The target was a DUF3467 domain-containing protein from Thermoprotei, possibly a single domain of it. Its binding site was made mostly of strands and adjoining loops.

Target sequence: MMRVPKIIEKDGIIDEAKYSDVVRISHTYTSFILDFGYFIPPREGEEPKIYIHTRIYMSPQHAKLLLKALQDNIRKYEQKVGEIRLPEKREERPSTIIM

The binder was an antibody Fv with this starting sequence: VH: QVQLQESGPGLVKPSETLSLTCTVSGGSYSISWYYWGWIRQPPGKGLEWIGSIFQNEILFYNPSLKSRVTISVDTSKNQFSLKMNSMTAADTAVYYCARIQPEPKKKKPSKPLYYFQYWGQGTLVTVSS VL: QSALTQPPSVSGAPGQRVAISCTGSSANVRGGDAVHWYQQLPRTAPKLLIYGNDERPSGVPDRFSGSQSGTSASLVITGLQPEDEADYFCQSLVHPTRTSVFGTGTKVTVL

The predicted pose of the binder on its target:
Amino acid sequence: MMRVPKIIEKDGIIDEAKYSDVVRISHTYTSFILDFGYFIPPREGEEPKIYIHTRIYMSPQHAKLLLKALQDNIRKYEQKVGEIRLPEKREERPSTIIM
Amino acid sequence: QVQLQESGPGLVKPSETLSLTCTVSGGSYSISWYYWGWIRQPPGKGLEWIGSIFQNEILFYNPSLKSRVTISVDTSKNQFSLKMNSMTAADTAVYYCARIQPEPKKKKPSKPLYYFQYWGQGTLVTVSS
Amino acid sequence: QSALTQPPSVSGAPGQRVAISCTGSSANVRGGDAVHWYQQLPRTAPKLLIYGNDERPSGVPDRFSGSQSGTSASLVITGLQPEDEADYFCQSLVHPTRTSVFGTGTKVTVL
């Protein structure tokens, strides 16, 4: 009989949840690196910034499985909630995807 | 300096659609770089957030208003707009546009601050027969 | 719907100290969301007064200060002046829904 592993969550995980609207993906020969953060619009006289607050390492195999899992979940979301519309490519704002 | 100005009709009939425009001037970057919001205030009452927009298409709405509200951006005119259909007397209020400034908190920088840095002067919208 | 609770009014004589509380659920105030404060003079738009619990923007006098503890935030005005007579609103943002919530508002009267 195969059993599903029990999930154990860190105390207070909801209160410690982090916000991200930017991800930077890179890799070494042995690992994928996912850096999460958010965009900071420029104040008067300042440059635009991206603040990175979380770095996650995972194996290439796990990164590939993550891609599939996310794709599947997005499909389910669109079936129940509706199409996810994305901005047009001709936006003047810089892309948030960084390798 | 960045300035925001609301424009639109001051009088709307019940069941009709309100259409307001916020014109942004004095900024160094495209309005697509910023978060923008709409807030309203019924006479003598408090402030109510209506909704916000980022990157011209990423929208957040007050759940109680979501079915009636559309926010859009026209970057070529430095404008963003509010449409609210099925207006009633309860929707009589001063309507403000505002710019939202995200930035890291000192203690928990993984959750940004979101505050309304610059406000328009407001425009009164009365819903009456 | 989910408003932050403020006293309806506070008053003080010129030169005195007044404090305004802003109380919400633990998710809104204690759960990592900072509180911001706005001053609204009669018949004018709100103006940012304090952000991030305790940061003052340029041009705001140092007699205005803010703090946060537990489920409550506070705005303090020291050396109260006649021009401080206004409505004051707190505001917070709830993640990840990014829902903005304003306080019920406090009228400050200078006696």

Binder residues are marked HC (heavy chain) or LC (light chain), and unmarked residues belong to the target. Numbering runs sequentially along each chain. All structures and changes in binding were computed, not measured. Each variant was built on the running best, initially the starting design, and compared with it.

HC P109G replaced a CDR-H3 proline whose backbone hydrogen-bonded to Y38. The predicted strength of binding persisted. Glycine made the same bond, suggesting that this main-chain contact did not need the proline ring.

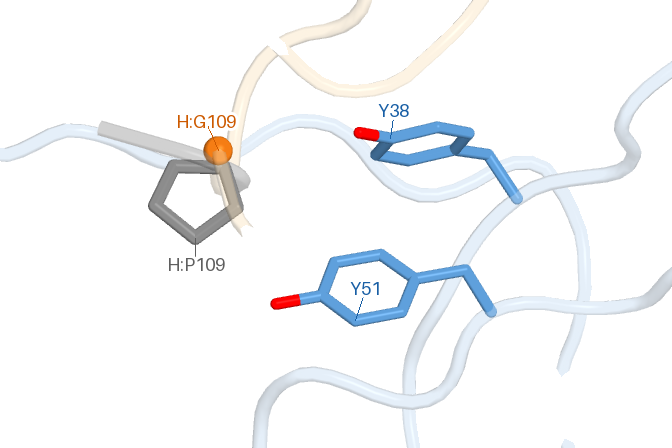
HC P109G beside target Y38 and Y51, with the old side chain gray, the new one orange and target residues blue. Throughout, dashed lines are the polar contacts of just the one model drawn; a bond that most other predictions lack is treated as absent in the text.

HC K111H altered a lysine that lay against A17 and hydrogen-bonded to the D15 backbone. The prediction was no change in binding. Histidine stayed against A17 and bonded to that residue's backbone instead, so one polar contact may have replaced another. Elsewhere, HC W33 reached E92 and LC Y51 bonded to R43.

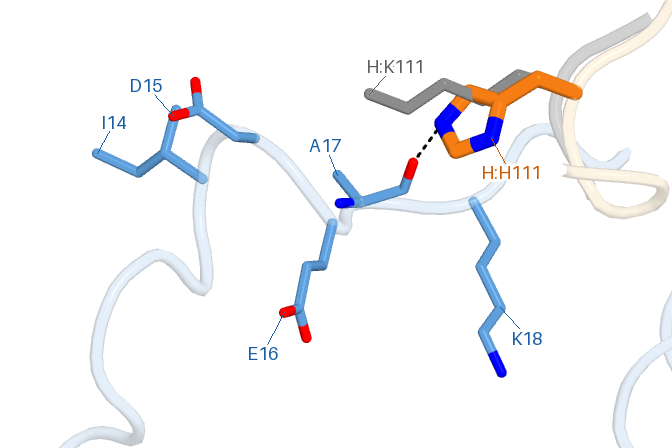
HC K111H with the target stretch from I14 to K18.

HC E103D shortened the acidic side chain that formed a salt bridge with R43. Relative to the running best, this variant probably bound the same. Aspartate kept the bridge, so the arginine apparently accommodated either length.

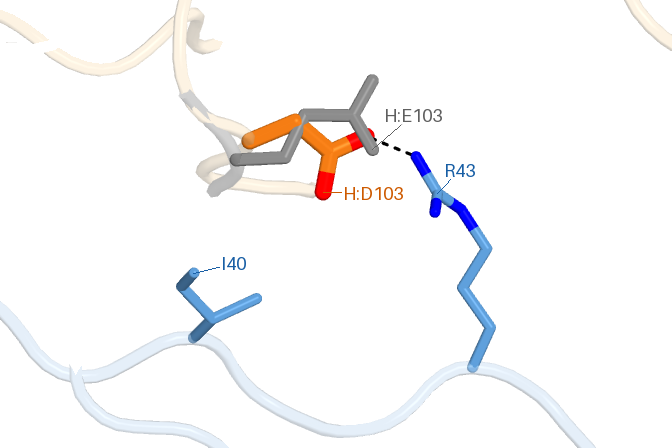
HC E103D near target I40 and R43.

LC H95I exchanged a CDR-L3 histidine resting against Y19. It produced no net change in predicted binding. Isoleucine also rested there, suggesting that nonpolar surface could serve as well as the histidine ring. New contacts from HC V2 to E44 and HC Y35 to P41 brought no evident benefit.

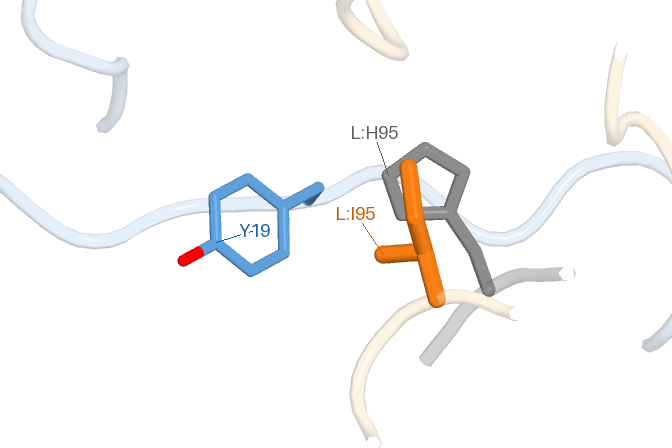
LC H95I beside target Y19.

HC P109S returned to the proline whose backbone bonded to Y38. For this variant, computed binding strength held steady. Serine preserved the bond, as glycine had, again pointing to the main chain as the working part.

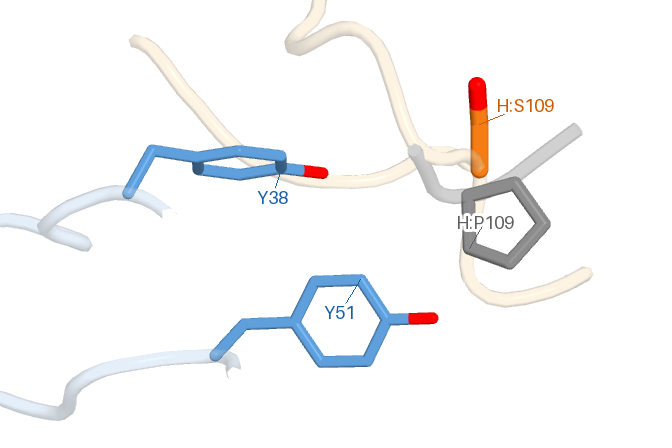
HC P109S with target Y38 and Y51.

HC P104F put a large aromatic residue where proline nestled against Y38 and I40. The result was a worse predicted binder. The variant could not be placed reliably on the target, leaving no contacts to interpret. The phenyl ring may have been too bulky, or the loop may have missed proline's rigidity.

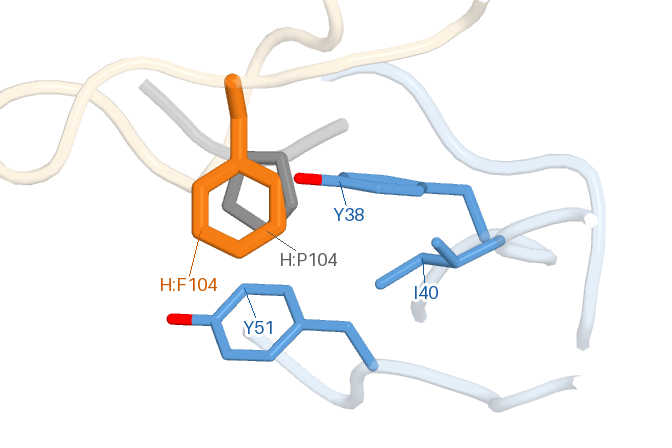
HC P104F among target Y38, I40 and Y51.

LC R98L replaced an arginine that both leaned on Y19 and hydrogen-bonded to it. The variant was predicted to bind about as well as the running best. Leucine kept only the nonpolar contact, while HC Y35 gained contacts with F39 and P41, and HC Q55 with F39. The hydrogen bond was either dispensable or offset by these gains.

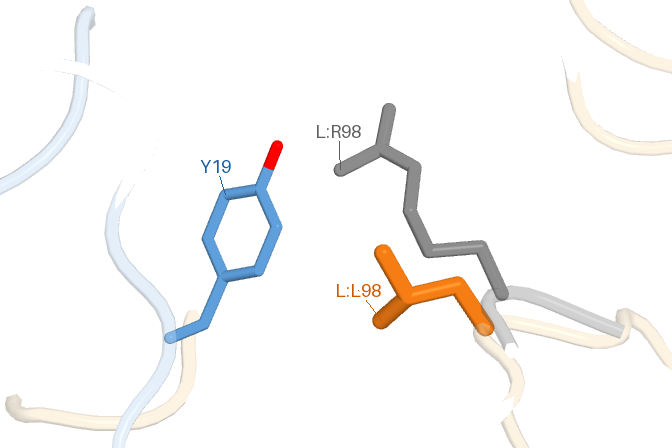
LC R98L beside target Y19.

HC Q101R changed a glutamine that bonded to the P41 backbone and lay alongside R43. Introduced into the running best, it produced a loss in predicted binding. No dependable binding geometry emerged, so the cause was uncertain, but a longer, positive side chain could have crowded or repelled R43.

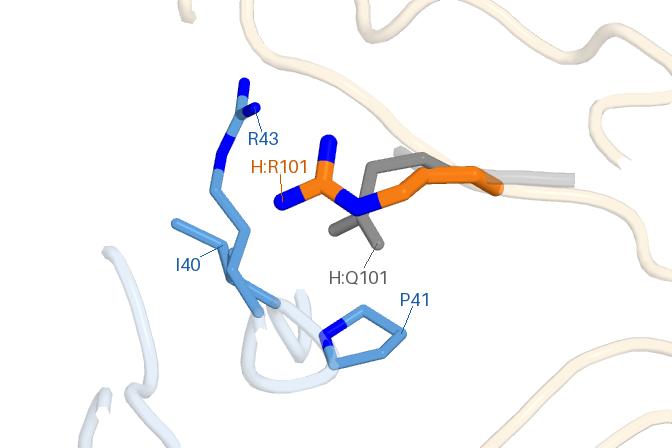
HC Q101R near target I40, P41 and R43.

LC G31Y added a side chain at a CDR-L1 position with no consistent target contact. The modelled strength of binding stayed about level. Tyrosine only grazed D15, presumably burying too little surface to matter.

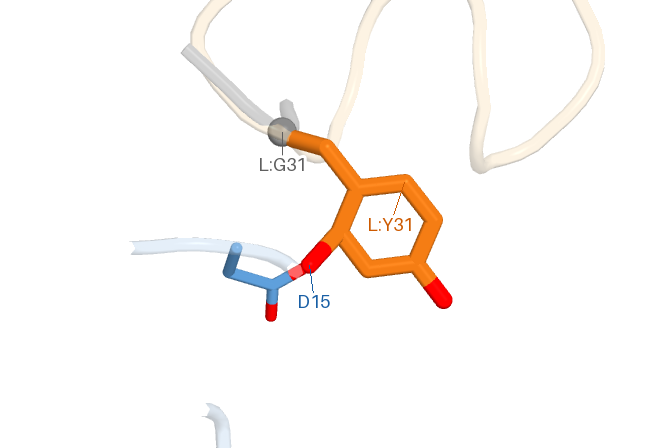
LC G31Y near target D15.

HC F54M replaced a CDR-H2 phenylalanine in contact with F39. Again the calculation showed no real change in binding. Methionine made no lasting contact, which suggested that the original aromatic pairing contributed little.

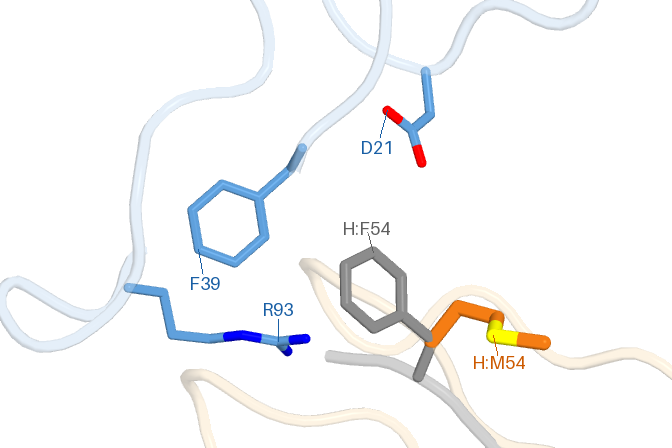
HC F54M with target D21, F39 and R93.

HC P104L revisited the proline against Y38 and I40. Relative to the running best, it probably bound the same. Leucine kept both contacts, perhaps fitting where the bulkier phenylalanine could not. HC Y35 gained a contact with P41, while HC E103 lost its salt bridge with R43.

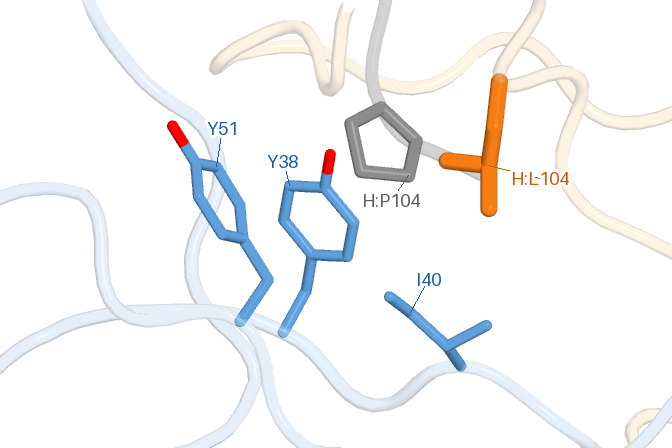
HC P104L among target Y38, I40 and Y51.

HC S28N altered a CDR-H1 serine that did not regularly touch the target. It produced no net change in expected binding. Asparagine was equally unengaged, so the position probably lay outside the working interface.

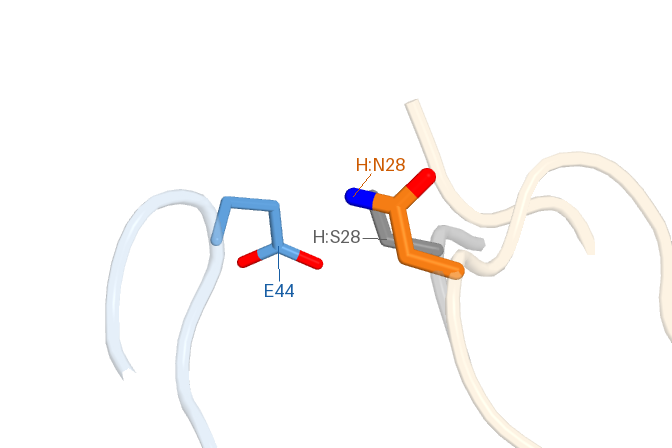
HC S28N near target E44.

HC P102A trimmed a CDR-H3 proline that sat against P41. The predicted strength of binding grew, and this variant became the running best. Alanine still touched P41, HC Y35 joined it there, and HC Q101 lost its bond to the P41 backbone. These contacts did not explain the gain, since the HC Y35 contact had also appeared in neutral variants. Removing the ring may have let the loop settle more comfortably.

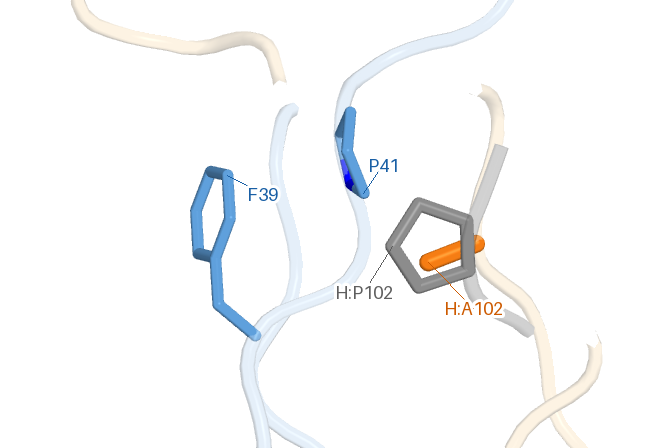
HC P102A beside target F39 and P41.

HC E57Y replaced a CDR-H2 glutamate that, in the running best, touched P87 and formed a salt bridge with R90. It gave a better predicted binder and was carried forward with HC P102A. Tyrosine kept the P87 contact, reached M99 and hydrogen-bonded to its backbone. Aromatic rings suit proline and methionine surfaces, and this fit plausibly outweighed the lost salt bridge.

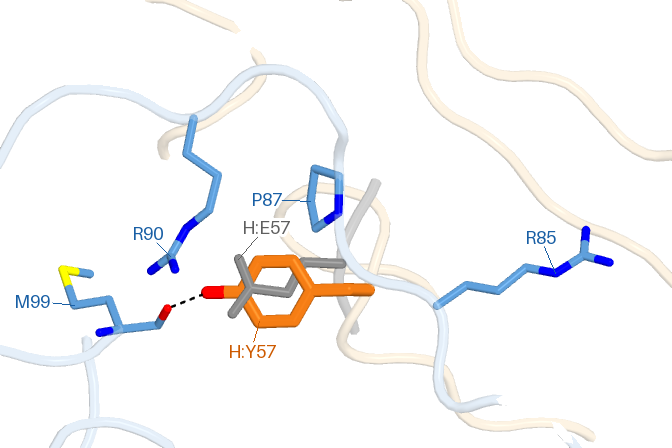
HC E57Y with target R85, P87, R90 and M99.

HC Q117T shortened a glutamine that only brushed R43 and E44. The variant was expected to bind much like the running best. Threonine made no stable contact, HC Y57 no longer rested against M99, and HC Y118 lost a hydrogen bond to E44. Those contacts were probably minor individually.

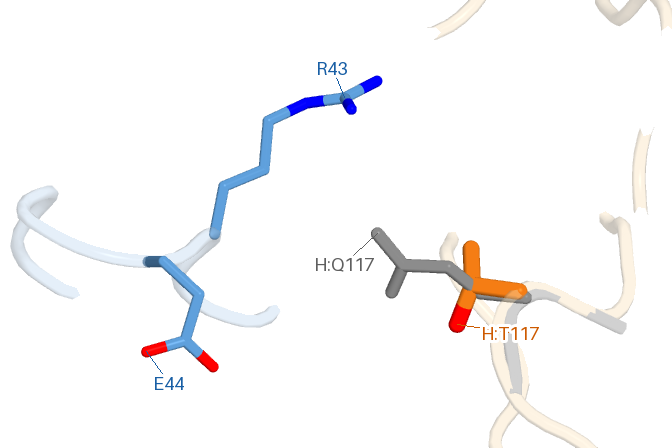
HC Q117T near target R43 and E44.

HC P104L was then tested alongside HC P102A + HC E57Y, where the proline touched Y38, I40 and Y51. This time it produced a loss in predicted binding. Leucine retained only Y51, and a hydrogen bond to E44 shifted from HC Y118 to HC S28. With HC P102 already gone, losing another proline may have left the loop too loose. A substitution tolerated in one background was therefore not safe in another.

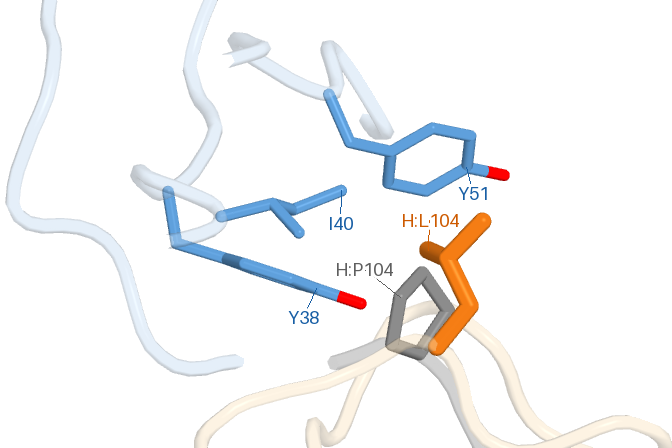
HC P104L in the updated background, with target Y38, I40 and Y51.

HC K111F replaced the lysine, which now touched A17 and bonded to the backbones of D15 and A17. Predicted binding strength persisted. Phenylalanine lay against A17 and K18 without those bonds, and HC Y57 again slipped off the M99 surface. Together with the histidine variant, this suggested that covering A17 was enough, without a need for positive charge.

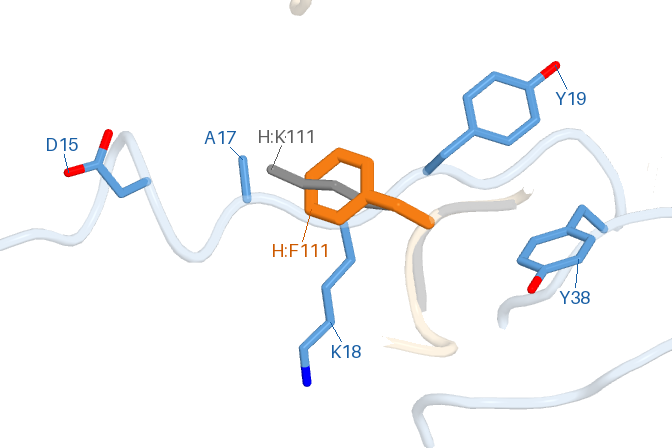
HC K111F with target D15, A17, K18, Y19 and Y38.

HC Q55F changed a CDR-H2 glutamine that made only glancing contact with P87 and R93. The outcome was a better predicted binder and a new running best. Phenylalanine settled against D21, F39 and M99. HC Y35 gained a contact with F39 as HC F54 lost its own, and hydrogen bonds from HC Y35 to D21 and HC Y29 to the E46 backbone disappeared. Burying the nonpolar surface of F39 and M99 likely more than repaid those losses.

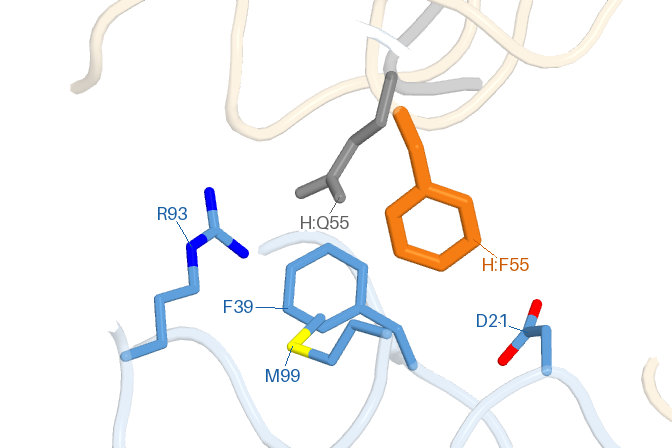
HC Q55F among target D21, F39, R93 and M99.

The best design overall was HC P102A + HC E57Y + HC Q55F. It was predicted to bind far better than the starting design, although its modelled interface carried only moderate confidence.

Final sequence: VH: QVQLQESGPGLVKPSETLSLTCTVSGGSYSISWYYWGWIRQPPGKGLEWIGSIFFNYILFYNPSLKSRVTISVDTSKNQFSLKMNSMTAADTAVYYCARIQAEPKKKKPSKPLYYFQYWGQGTLVTVSS VL: QSALTQPPSVSGAPGQRVAISCTGSSANVRGGDAVHWYQQLPRTAPKLLIYGNDERPSGVPDRFSGSQSGTSASLVITGLQPEDEADYFCQSLVHPTRTSVFGTGTKVTVL

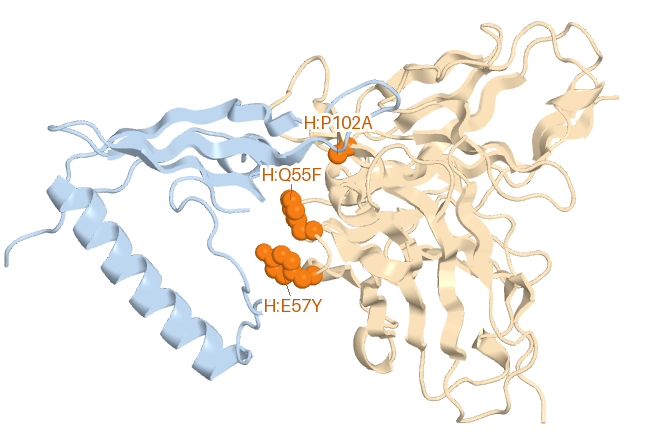
The final complex, with the target pale blue, the binder pale orange and side chains differing from the start as orange spheres.

The predictions favored aromatic coverage of the target's nonpolar surface: phenylalanine at HC 55 against F39 and M99, and tyrosine at HC 57 against P87, with a hydrogen bond to the M99 backbone. HC Y29, HC W33, HC Y34 and HC Y35 together covered F39, P41, P42 and P48, though none was substituted to test its importance.

In CDR-H3, the predictions preferred alanine to proline at HC 102 and kept proline at HC 104, against Y38 and I40. R43 was met by HC Q101, HC Y115 and an acid of either length at HC 103. The backbones of HC P109 and HC S110 bonded to Y38 and Y19, with HC P112 lying against both tyrosines. HC 109, HC 111, LC 95 and LC 98 tolerated every replacement tried, and changes at the margins gained nothing. What the predictions advised against was arginine at HC 101, beside R43, and a large side chain at HC 104, especially once the proline at HC 102 had been removed.